The binder covers a surface of the target, an ABM domain-containing protein from Opisthokonta, where helices lie alongside beta strands and aromatic, aliphatic and charged side chains mingle. The binder is a nanobody (VHH), and it approaches this surface with its CDR loops. All structures and all gains or losses in binding described here come from computation, not experiment.

Target sequence: MMRRCCGEMDSSSRASDDSIHSQQRFNKIHQRILPRQQFNSYLGNLFIMVYTIVVHLYAKDDQECIDKLSAKLIEASRVYSKDQETISWFVMQDIKDPRAFTIVERYEQESSQKYHLENPYWKTFDPYVIPLLEKPMDLRRLEELDTSKDVVVPE

Starting nanobody: QVQLVESGGGLVQAGDSLRLACAASGIDFDIYSIGWFRQAPGKEREYIARISGDGDITYYADSVKGRYTISRDNAKNTAYLQMNSLKPEDTANYYCAAILYPFGITEARHFDYWGQGTQVTVSS

Predicted starting complex, target first:
């Protein structure tokens, strides 16, 4: 099938930064009172924080590319939001520039992104999306700051 | 700890073939996508080939398409770049890199792990 908006898709890809599990995080669940000893084997009682990936996409200057990208992102959100340990997989369009799209992927912890990568849907998503873009996807990896606790903002 | 080690570079003549290898340790190799980049003197690093963790999907830049073949052997934790019909413009330092993310991320700054590079020089 020909891609009317842009040329043939010649490759697809998906990859995530390998999770580094060496930093301080929230206490994990305790359902196992005895697991206190198991926490020690996890590099000294690390706290697990929500792991967030933000991806920016910029469509070619063609309404068909914009429409295809929007529709495919909506489909992807519905598929990926159901992945194990995925808190959310939001898709958004810039309110002033309809070519600009953003994905916010939230996982229970850094290692949780493996379930996203194990979902074979990416093999249909990436080949469809990449040819619609004017430039490569831009990615940032983040840990969410804990907003559930009081803080004193320095003067 | 994580290491990627390239080998197989060298000096060859135009028209020759070379096979580069990228040996990995310290990662769960079969879930990482492996990319090859090259950098000629005075130029920016060029993304030239990629293979998915399971080996099913590959990508090649137009500059090498039809001449280069990427492959992997997950039992040996090694990826390969077969380079045929080499040209002087293929002269560069070749790097393998690993990333845990889909193929949509192609810029060097986003890749998680890098090898030290292996020099390929193609004389006319």

Residues are numbered sequentially along each chain, not by an antibody scheme. Each step makes one or two replacements in the template, meaning the best design so far.

What does Y59K+D112A do to the starting nanobody?

Predicted binding is much weaker, and the template stays as it is. Binder Tyr59 in CDR2 rests against target Ser11, while binder Asp112 in CDR3 only grazes target Arg141. The variant cannot be placed reliably on the target, and these modest original contacts do not explain so large a loss.

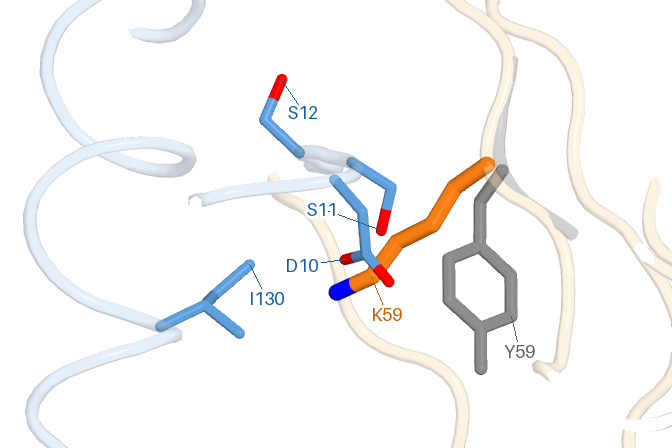
Y59K is overlaid on the earlier pose near target Asp10, Ser11, Ser12 and Ile130, with the old side chain gray, the new one orange and target residues blue. The close-ups each come from a single predicted structure, whose polar contacts are dashed; some don't hold up in repeat predictions, and the text doesn't count them.

How does F103T+E107W, within CDR3, fare?

The pair is computed to be strongly unfavorable and is dropped. Binder Phe103 lies against target Trp122 and hydrogen-bonds through its backbone to target Asp126. Binder Glu107 touches target Pro136, close to the like charge of target Asp138. No dependable structure emerges for the variant. Any relief of that repulsion may be outweighed by losing the phenyl ring or adding a bulky tryptophan.

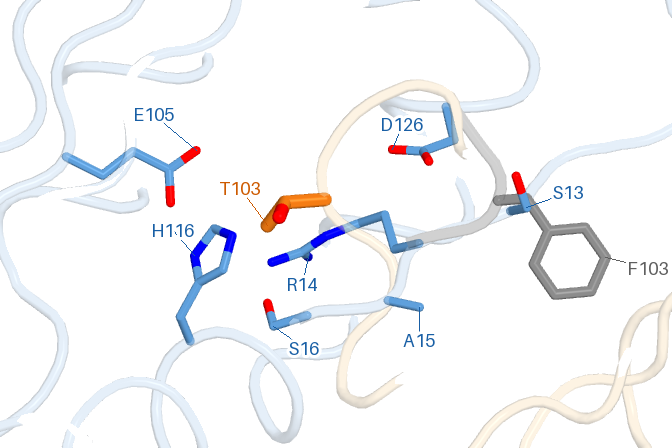
F103T is superimposed on the earlier pose, with target Ala15, Glu105, His116 and Asp126 among the residues drawn.

What follows from Y59F+L100K?

Predicted binding is stronger, and both replacements enter the template. The nanobody shifts, and its residue 59, now without a hydroxyl, leaves target Ser11 for the helical Asp126 and Ile130. Binder Lys100 keeps leucine's contact with target Leu117, plausibly through its long hydrocarbon stem, and adds packing and a backbone hydrogen bond with target Gln113.

Elsewhere, binder Ile31 reaches target Leu117, binder Phe103 meets target Tyr80, and the backbone of binder His110 bonds to target Arg141. The gain may come from this broader reseating, and neither replacement can be credited alone.

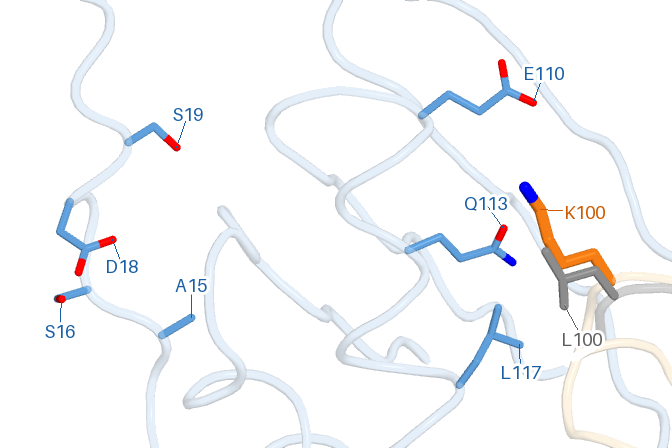
L100K is shown with nearby target residues, including Glu110, Gln113 and Leu117.

How does the new template respond to F59R+P102S?

Its predicted binding becomes far weaker, so neither replacement is kept. Binder Phe59 contacts target Asp126 and Ile130, and binder Pro102 nestles among target His116, Leu117 and Trp122. The variant's placement is uncertain. Serine probably gives up proline's rigidity and nonpolar surface, while arginine brings a charge next to the target's Ile130.

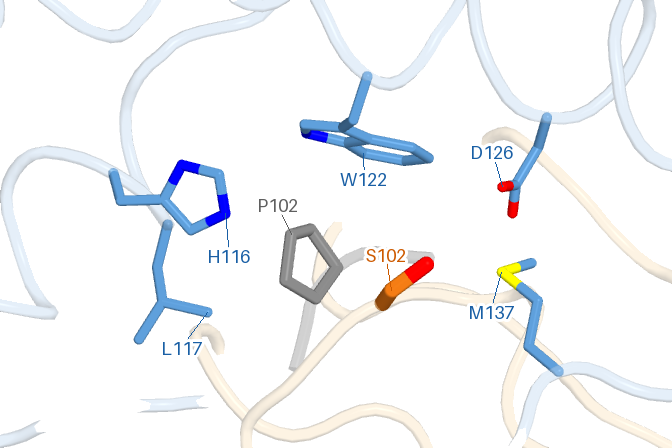
P102S is laid onto the earlier pose beside target His116, Leu117, Trp122, Asp126 and Met137.

What is the effect of D54W+I99V?

This step is computed to be highly unfavorable, and the template stands. In CDR2, binder Asp54 touches target Trp122 and forms a salt bridge with target Lys123, whereas binder Ile99 in CDR3 merely brushes target Leu139 and Arg141. The lost charge pair is a plausible cause, though the variant has no trustworthy bound structure and the two effects cannot be separated.

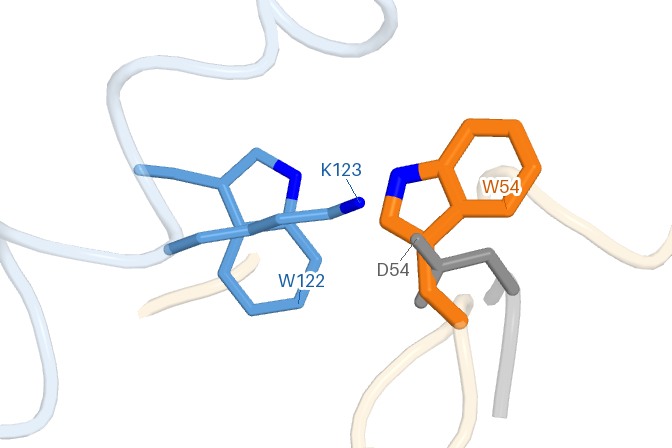
D54W appears next to target Trp122 and Lys123.

Does I57V alone make a difference?

Predicted binding is essentially unchanged, and the template retains Ile57. Either side chain at this CDR2 position touches target Trp122, although binder Asp54 loses its own contact with that ring in the variant. The extra carbon of isoleucine seems to contribute little here.

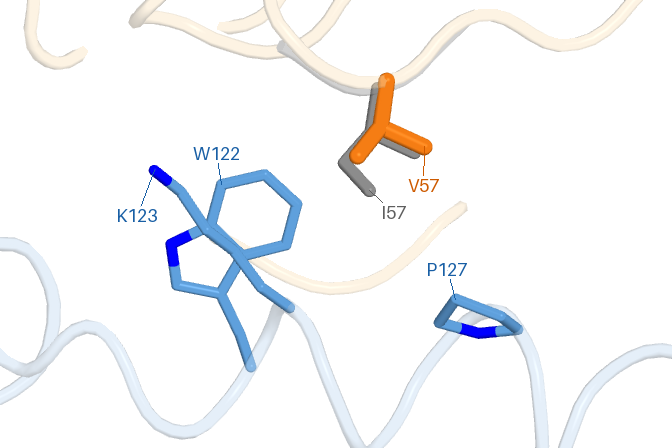
I57V is drawn with target Trp122, Lys123 and Pro127.

What happens with the adjacent replacements F103S+G104N?

Much weaker binding is predicted, and the pair is set aside. In the template, binder Phe103 sits in a pocket formed by target Tyr80, Trp89, Trp122, Phe125 and Met137, of which serine reaches only Met137. Binder Gly104 makes a backbone hydrogen bond to target Asp126, while Asn104 instead leans on target Ile130. The nanobody moves, parting its Phe59 from target Asp126 and bringing its Arg109 near the like charge of target Arg140. Vacating the largely aromatic pocket is a likely part of the cost.

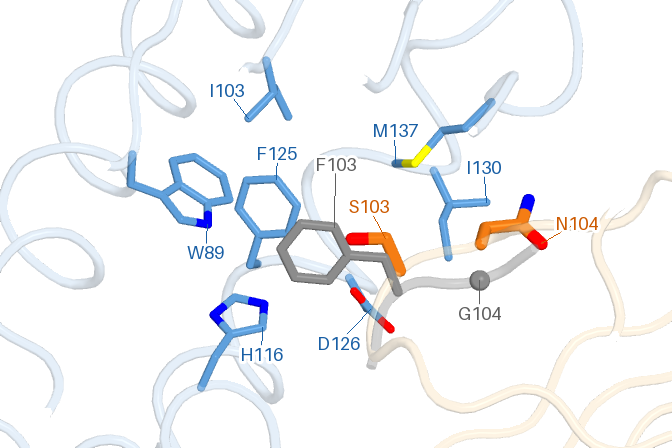
F103S+G104N is shown among target residues including Trp89, Phe125, Asp126, Ile130 and Met137.

Where does R109G+D112G lead?

It leads to far weaker predicted binding and is not adopted. The template has two salt bridges from CDR3 to a target strand, joining binder Arg109 to target Asp138 and binder Asp112 to target Arg141. Glycines can form neither and may also loosen the loop, which could explain why no convincing complex is found.

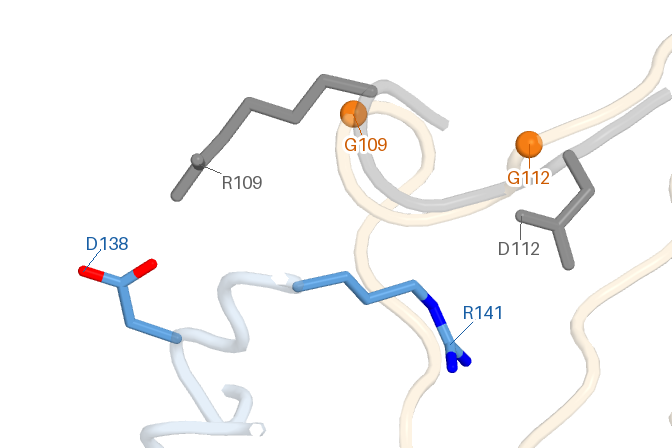
R109G+D112G is seen opposite target Asp138 and Arg141.

How does F103L+D112S compare with the template?

The combination is computed to be very unfavorable and is discarded. Of the pocket residues around binder Phe103, leucine keeps only target Trp122, and it also meets target Asp126 through packing and a backbone hydrogen bond. Binder Ser112 finds no lasting partner in place of the bridge to target Arg141. The shifted nanobody gains some contacts, including a backbone bond from its Gly104 to target Met137, but its Ile31 leaves target Leu117 and its Tyr101 leaves target Val55. Hydrophobicity alone may not satisfy the pocket, although the missing salt bridge clouds that inference.

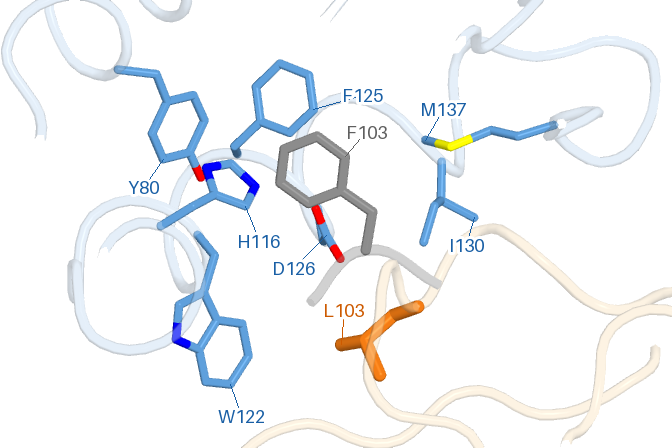
F103L is pictured with target residues including Tyr80, Trp122, Phe125, Asp126 and Met137.

What does the single replacement D54S do?

It makes predicted binding much weaker, so Asp54 stays. Serine is small and polar but cannot reproduce the salt bridge from binder Asp54 to target Lys123, beside target Trp122. The variant has no reliable placement. Since variants with either a small or a large neutral residue here fare badly, the negative charge probably matters more than size.

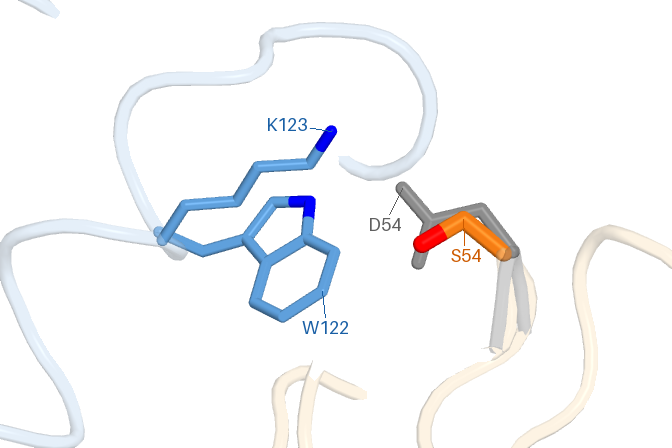
D54S is overlaid on the earlier pose by target Trp122 and Lys123.

What comes of F59L+Y101D?

Predicted binding is weaker, and the template is unchanged. Binder Tyr101 in CDR3 lies across target strand residues Ile53, Val55, Glu105 and Leu139 and hydrogen-bonds to that glutamate. Aspartate seems ill suited to a nonpolar patch that already holds an acid, and in the shifted complex it bonds to target Gln113 instead. Binder Leu59 keeps no steady contact where phenylalanine touches target Asp126 and Ile130. New contacts from binder Pro102 to target Met137 and Leu139 apparently do not compensate.

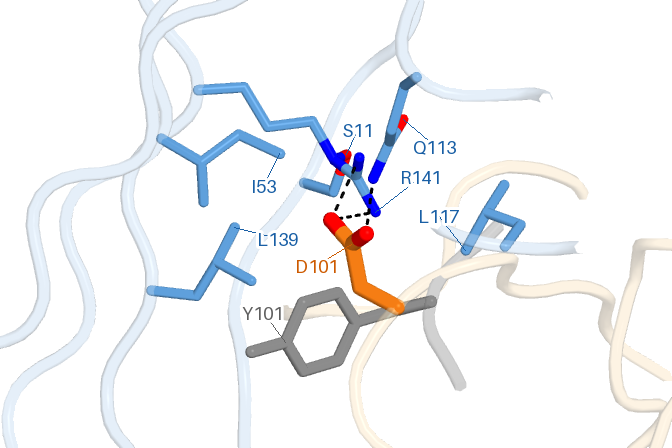
Y101D is shown with the old binder laid onto the new pose, near target Ile53, Gln113, Leu117 and Leu139.

How does the interface respond to G104A?

The replacement is computed to be about neutral, and the template keeps glycine. Binder Ala104 preserves the hydrogen bond to target Asp126, consistent with that bond coming from the backbone. Neighboring binder Ile105 loses touch with target Met137, yet the added methyl group appears to be tolerated.

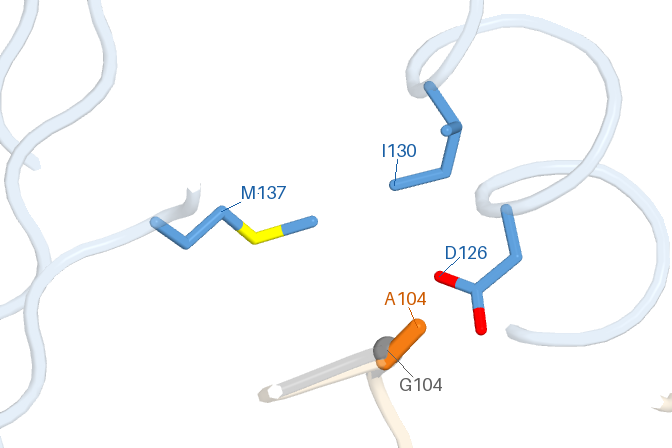
G104A is drawn beside target Asp126, Ile130 and Met137.

What results from S52Y+P102L?

Binding is predicted to be far weaker, and both replacements are left behind. Binder Ser52 in CDR2 and Pro102 in CDR3 each contact target Trp122, with the proline also meeting target His116 and Leu117. Enlarging both may crowd this helical surface, or removing proline may reshape the loop. Without a credible structure for the variant, the cause remains open.

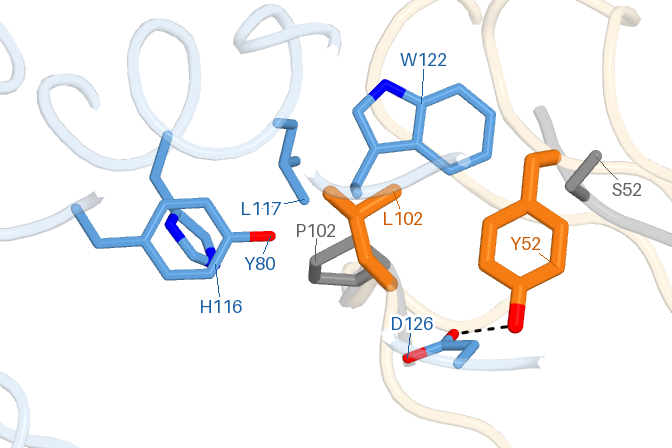
S52Y+P102L appears with target Tyr80, His116, Leu117, Trp122 and Asp126.

Does I31L, in CDR1, change anything?

It is computed to be favorable, and Leu31 joins the template. Both the old and new binder residues touch target Leu117, so the contacts do not explain the gain. Moving the side chain's branch point may simply improve the nonpolar fit.

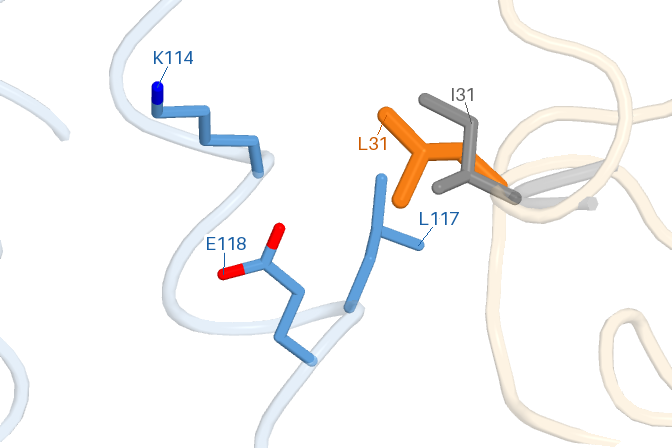
I31L is shown facing target Lys114, Leu117 and Glu118.

How does K100I turn out?

Predicted binding is much weaker, so lysine remains. Binder Ile100 still touches target Leu117, but its backbone bonds to target Arg141 instead of Gln113 as the nanobody shifts. Binder Leu31 loses target Leu117, and binder Phe103 gains contact with target Asp126 while withdrawing from target Tyr80 and Trp89. With the original leucine at binder position 100, Phe103 also lacks those two contacts, which suggests that lysine helps seat the loop in the pocket.

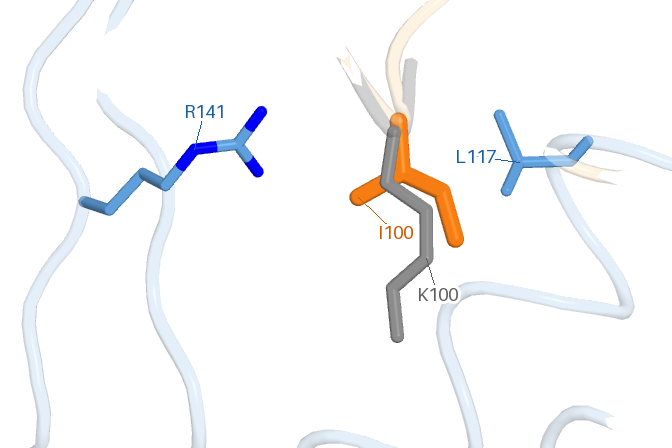
K100I is shown with the old binder superimposed on the new pose, alongside target Leu117 and Arg141.

What does S52F+I57V bring?

Much stronger binding is predicted, and the pair is carried forward. Binder Ser52 touches only target Trp122, whereas Phe52 spans target Leu117 and Trp122. With a shift in the nanobody's position, its Val57 keeps target Trp122 and adds target Lys123 and Pro127.

Because I57V alone makes little difference in an earlier template, the new ring covering nonpolar helix surface is the likelier driver, though the two may cooperate. The poor showing of the similar tyrosine at binder position 52 may therefore reflect its partner, P102L, or its extra hydroxyl.

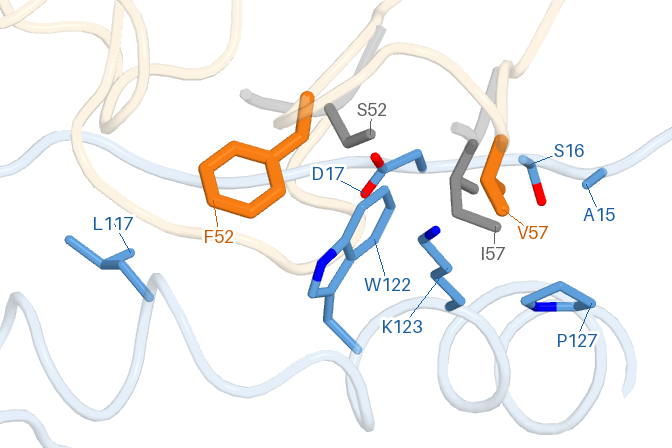
S52F+I57V is shown with the old binder laid onto the new pose, near target Leu117, Trp122, Lys123 and Pro127.

The best design overall carries I31L+S52F+I57V+Y59F+L100K. Its predicted binding is much stronger than that of the starting nanobody, and its interface is modelled with confidence.

Final sequence: QVQLVESGGGLVQAGDSLRLACAASGIDFDLYSIGWFRQAPGKEREYIARIFGDGDVTFYADSVKGRYTISRDNAKNTAYLQMNSLKPEDTANYYCAAIKYPFGITEARHFDYWGQGTQVTVSS

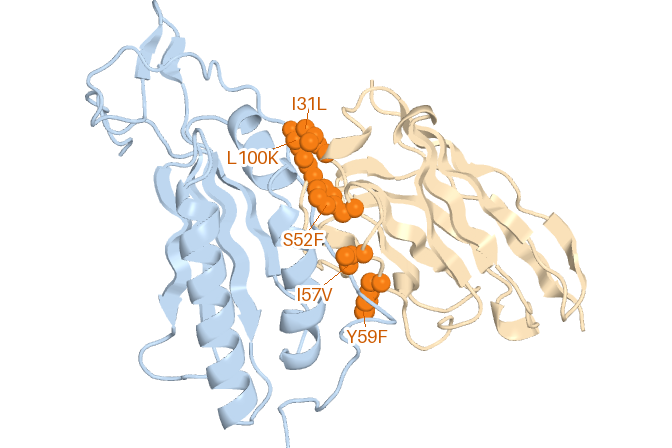
The whole final complex has the target in pale blue and the binder in pale orange, with side chains that differ from the start as orange spheres.

The predictions favor a binder whose CDR3 fits rings against the target's nonpolar surfaces. Binder Phe103 fills the pocket of target Tyr80, Trp89, Trp122, Phe125 and Met137, binder Pro102 fits against the helices, and binder Tyr101 covers the strands while bonding to target Glu105. Lysine is preferred at binder position 100, and either glycine or alanine at 104 supplies the backbone bond to target Asp126. Around this core, binder Leu31 and the pairing of Phe52 with Val57 suit the surface at target Leu117 and Trp122. Binder Phe59 is retained but has no clear contact in the final complex.

Complementary charges complete the interface: binder Asp54 and Asp56 pair with target Lys123, binder Arg50 with target Asp126, binder Arg109 with target Asp138, and binder Asp112 with target Arg141. The clearest binder changes to avoid are removing the charge at 54 and placing isoleucine at 100. On the less direct evidence of paired replacements, the predictions also favor keeping the rings at 101 to 103 and the salt bridges from 109 and 112.